User: The target is a glycosyltransferase family 2 protein from an unclassified Mesorhizobium, possibly just one domain.

Target sequence: MTEASVVICADTLDRWDDLNAAIASVRRQTCPAREIILVVDNDEALLERARREIEGVFVTPNTNVRGLCGGRTTGAGLASAPVVAFLDDDAIADERWLDELLMPYAHPRVLGVGGRLEPLRRKPRPWWFLC

Starting nanobody, numbered sequentially along the chain: QVQLVETGGGLVQPGGSLKLSCAASGSTSDIREMGWYRQAPGKQRELVATMHYNGSTYSEDSVKGRFTISRDNAKNTVYLQMNSLKPEDTAVYYCNAQAGGYYYKNYWGQGTQVTVSS

Expert: All structures and binding changes here are a computational model's predictions, not experimental observations.

User: What does the nanobody edit Y103A do? This CDR3 tyrosine hydrogen-bonds to target E55 and lies against E55 and G56.

Expert: The design is predicted to bind far worse, and the model cannot place it reliably. Alanine has neither the ring nor the hydroxyl, so both probably matter here. The parent sequence stays.

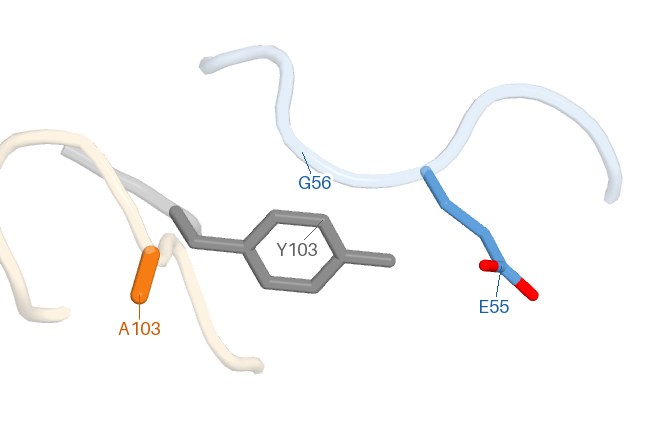
Y103A beside target E55 and G56, with the old side chain gray, the new one orange and target residues blue. These views use one predicted model apiece and draw its polar contacts as dashes; the discussion ignores those that don't recur across predictions.

User: What about Q98L+Y104F in CDR3? Q98 touches target F58 and hydrogen-bonds to the V59 backbone. Y104 hydrogen-bonds to target E35, pairs backbones with G56, and rests on V57 and F58.

Expert: Binding becomes much less likely, by the model, with no dependable pose. Both edits remove hydrogen-bonding groups, a plausible cause, though their effects cannot be separated. Neither is kept.

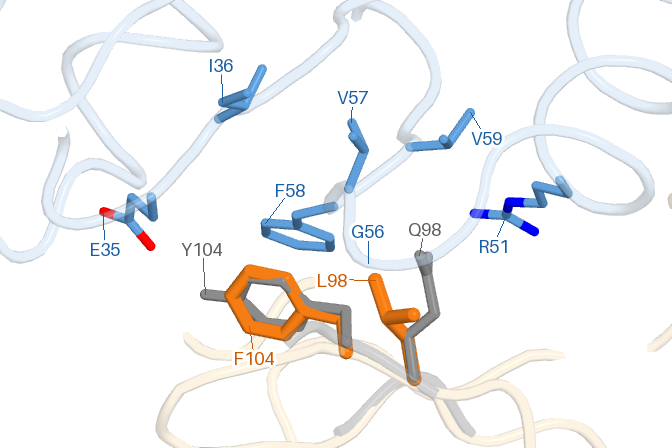
Q98L+Y104F laid onto the parent's pose, near target E35, G56, F58 and V59.

User: And Y58K+Y103A? The nanobody's Y58, in CDR2, rests on target P61, while Y103 contacts target E55 and G56.

Expert: This pair is predicted to bind much worse and has no trustworthy placement, so it is dropped. Y103A alone does the same, leaving the lysine's effect unknown.

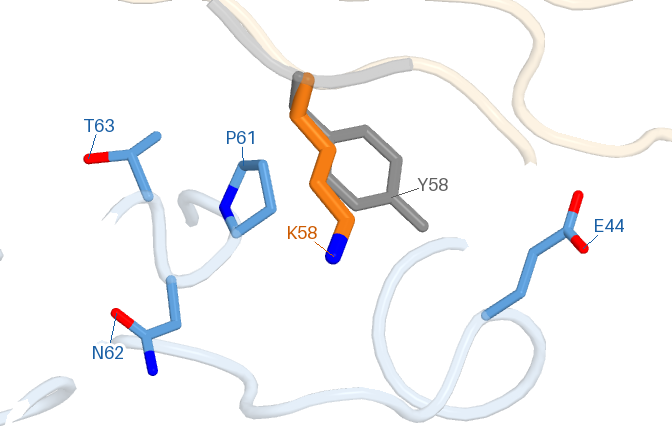
Y58K near target E44, P61 and T63.

User: How does S56L fare? This CDR2 serine touches target T63 and hydrogen-bonds to it.

Expert: It is predicted to bind worse and is set aside. Leucine only grazes target L78, and the nanobody's H52 and Y53 lose their hydrogen bonds to the target. The bulkier side chain may displace CDR2.

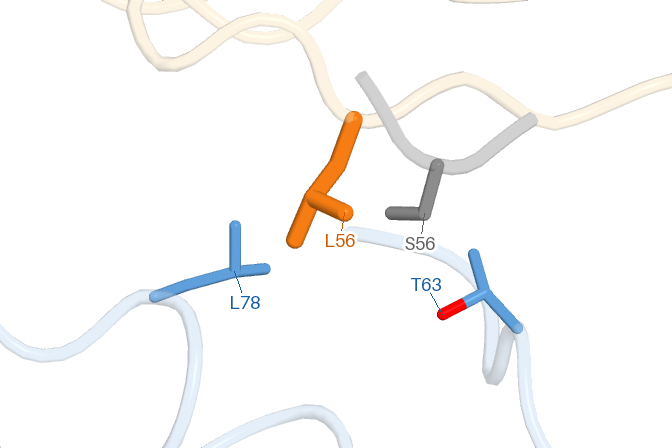
S56L with target T63 and L78.

User: What happens with G101Y? This CDR3 glycine hardly reaches target R34 and E35.

Expert: The design is more likely to bind, by the model, and becomes the parent sequence. Y101 lies against target R34 and makes a backbone hydrogen bond to it. The ring probably offers the long arginine side chain a surface that glycine cannot.

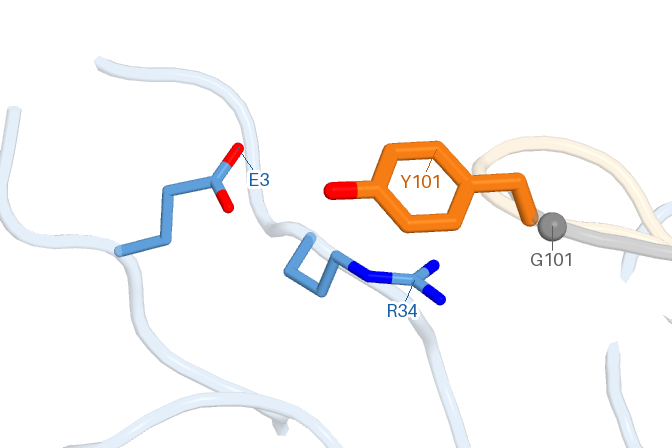
G101Y near target E3 and R34.

User: What of Y101L+Y104K? Y101 has those R34 contacts, and Y104 engages target E35 and G56 through F58.

Expert: The model predicts far worse binding and finds no convincing pose. Lysine might suit an acid like E35, but removing two rings probably costs too much packing. Neither edit is tested alone, and neither is carried forward.

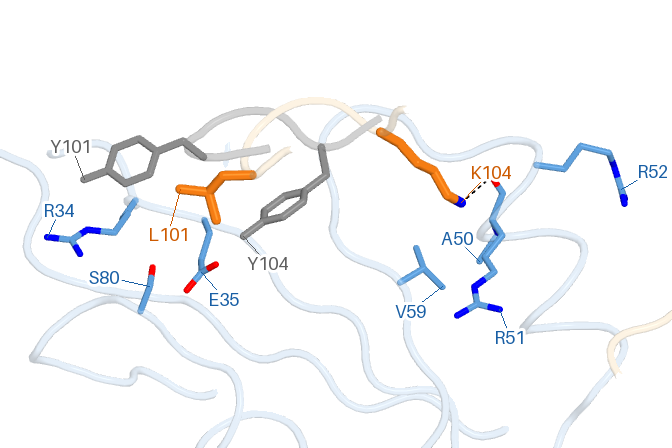
Y101L+Y104K with target R34, E35 and R51.

User: How about Y103H, at the tyrosine that contacts target E55 and G56?

Expert: It is much less likely to bind, by the model, and is discarded. Histidine makes no lasting contact, and the nanobody's Y104 loses its backbone bond to target G56. Since alanine also fares poorly, the site seems to need tyrosine's size and reach.

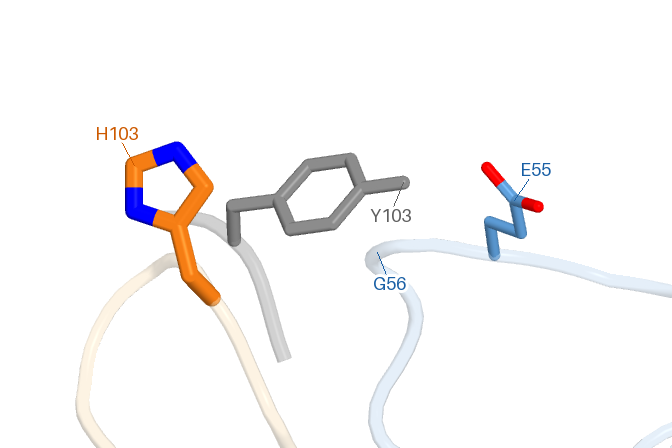
Y103H beside target E55 and G56.

User: What does R32K do? This CDR1 arginine rests on target F58, close to the likewise positive target R34.

Expert: Predicted binding is better, so K32 joins the parent sequence. Lysine keeps the F58 contact and still sits near R34. Elsewhere, the nanobody's T50 regains contact with target P61, and its E46 and E60 no longer crowd target E44. Less repulsion between acids may help, but the local contacts don't explain the gain.

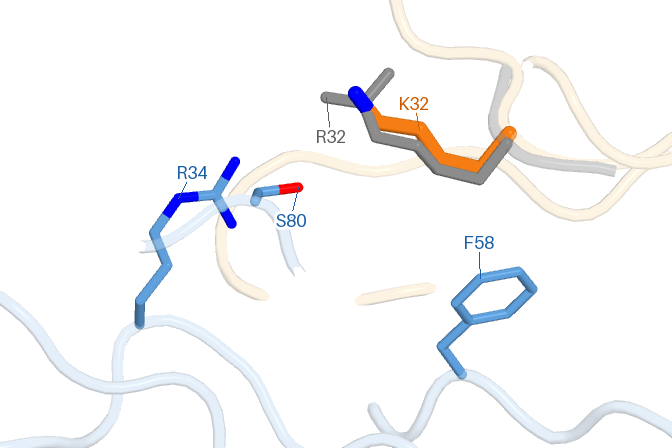
R32K with target R34, F58 and S80.

User: And Y58H? In the parent sequence, Y58 rests on target P61 and also hydrogen-bonds to target E44.

Expert: This design is predicted to bind worse, so tyrosine stays. Histidine keeps the P61 contact but loses the E44 bond, probably because it is shorter. The nanobody's E60 also approaches E44 again.

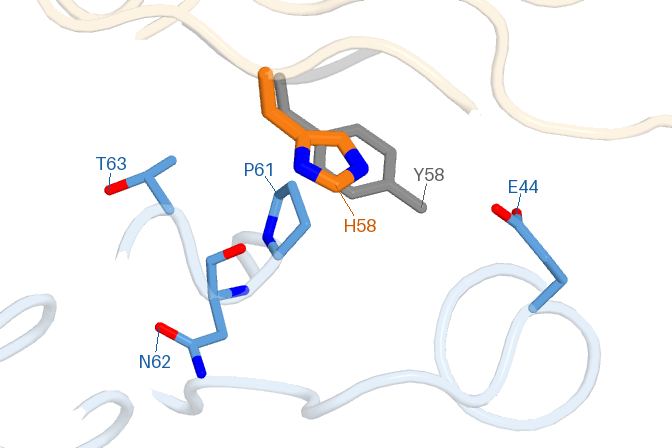
Y58H near target E44 and P61.

User: What about E33Y+Y58H? E33, in CDR1, forms a salt bridge with target R51, touches F58 and hydrogen-bonds to T60. Y58 contacts target E44 and P61.

Expert: Binding is far less likely, by the model, and no reliable pose emerges. Y58H alone costs less, which suggests that losing E33 adds to the damage. The parent sequence is unchanged.

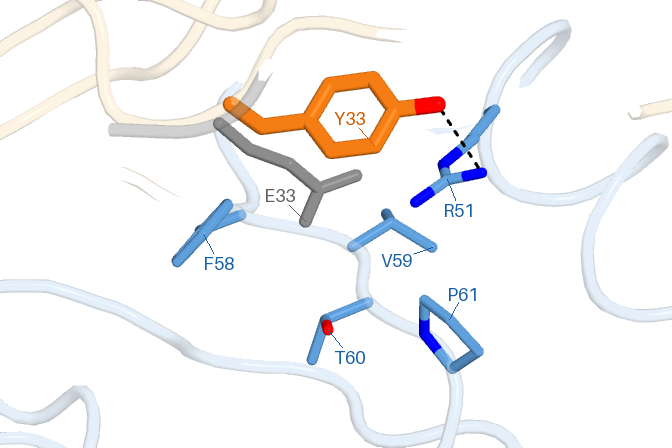
E33Y near target R51, F58 and T60.

User: How does S56T do? The serine now only brushes target T63.

Expert: The prediction is worse binding, and the edit is dropped. Threonine sits against T63, but the nanobody loses its T50 contact with target P61 and its Y58 bond to target E44. As with leucine, extra bulk seems to disturb neighboring contacts.

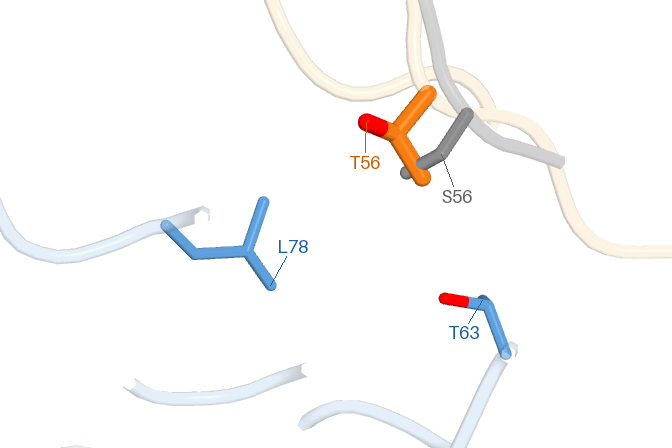
S56T with target T63 and L78.

User: What about Y102D? This CDR3 tyrosine lies against target R34.

Expert: It is predicted to bind far worse and is not kept. Despite its opposite charge, aspartate scarcely meets target R34 or G56, and the backbone bonds from the nanobody's Y101 and Y104 disappear. The ring probably helps hold the loop in place.

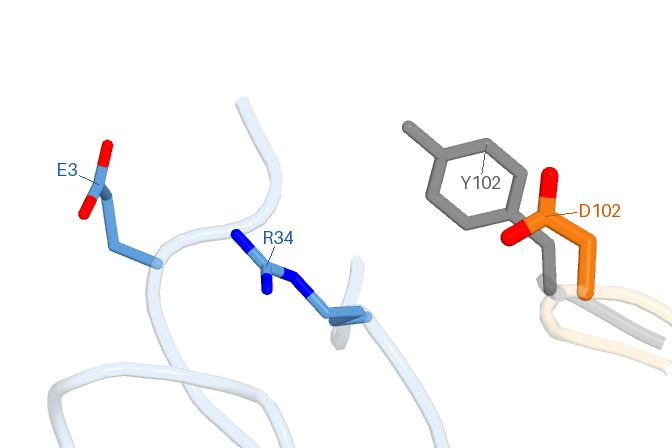
Y102D near target E3 and R34.

User: And H52L+N96H? H52, in CDR2, hydrogen-bonds to target T60 and touches L78. N96, in CDR3, hardly contacts target R51.

Expert: Together they make binding more likely, by the model, and both enter the parent sequence. L52 nestles against target F58 and L78, while H96 remains marginal to R51. The nanobody's Y37 gains a hydrogen bond to target E48, although bonds to target T60 and E44 are lost. Leucine plausibly suits this hydrophobic patch, but neither edit can be credited alone.

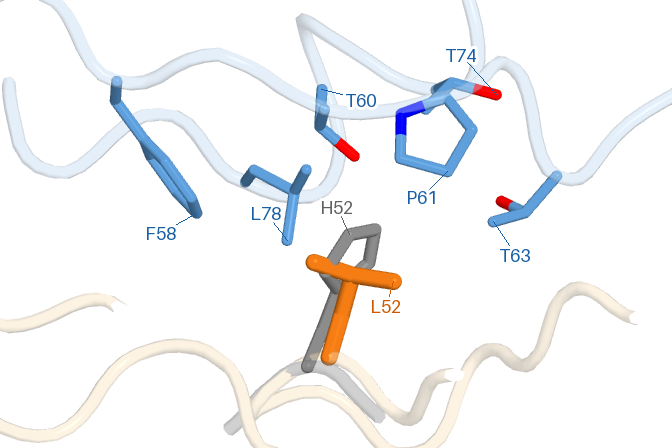
H52L among target F58, T60 and L78.

User: What does E33Y do alone? The glutamate's only remaining contact is its salt bridge with target R51.

Expert: The design is predicted to bind much worse, with no credible placement, so E33 stays. Tyrosine is neutral and bulky, and the result suggests that the charge pair is an anchor.

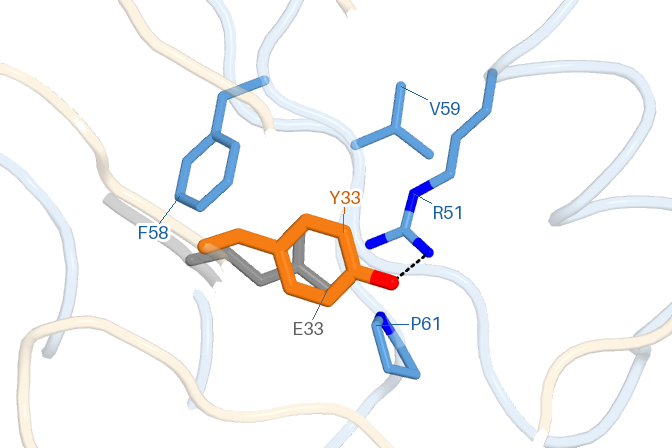
E33Y near target R51 and F58.

User: How about N106Q? This CDR3 asparagine hydrogen-bonds to the backbone of target R51.

Expert: Predicted binding is about the same, and the parent sequence stands. Glutamine leans on R51 instead, apparently trading the bond for comparable packing.

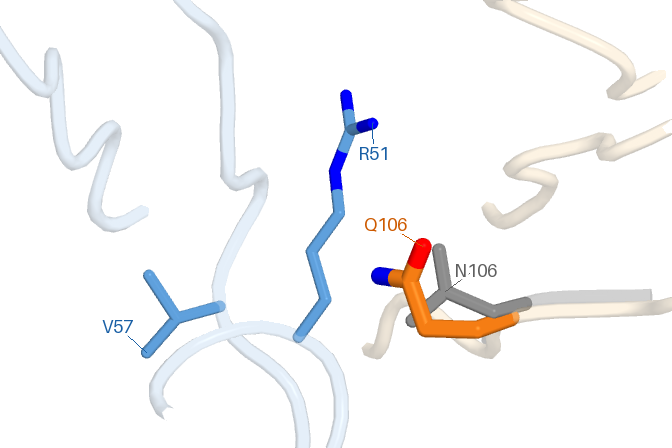
N106Q with target R51 and V57.

User: Which design is best overall, and what does this target want?

Expert: The best carries R32K+H52L+N96H+G101Y. It is predicted to bind far better than the start, with a confidently modelled interface.

Its sequence: QVQLVETGGGLVQPGGSLKLSCAASGSTSDIKEMGWYRQAPGKQRELVATMLYNGSTYSEDSVKGRFTISRDNAKNTVYLQMNSLKPEDTAVYYCHAQAGYYYYKNYWGQGTQVTVSS

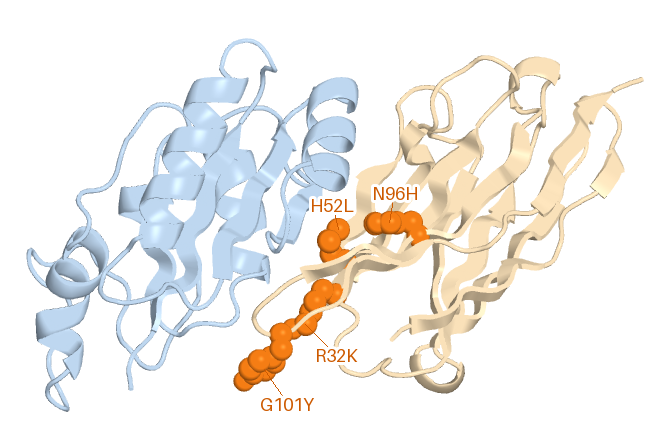
The final complex, with the target pale blue, the nanobody pale orange and side chains that differ from the start as orange spheres.

The predictions favor a tyrosine-rich CDR3, with Y101 and Y102 against target R34, Y103 at target E55, and Y104 along target E35 and G56 through F58. They also favor an acid at nanobody position 33 facing target R51, lysine over arginine at 32, a small serine at 56, and tyrosine at 58 over target P61.

Support is less direct for leucine at nanobody position 52, against target F58 and L78, and for the hydrogen bonds of Q98 and Y104, since these positions change only in paired edits. Position 106 tolerates either amide.

The model argues against shrinking the CDR3 tyrosines, swapping ring packing for a charge, enlarging position 56 or breaking the R51 salt bridge. The nanobody's E46 and E60 still lie near target E44, a possible repulsion that no edit tests directly.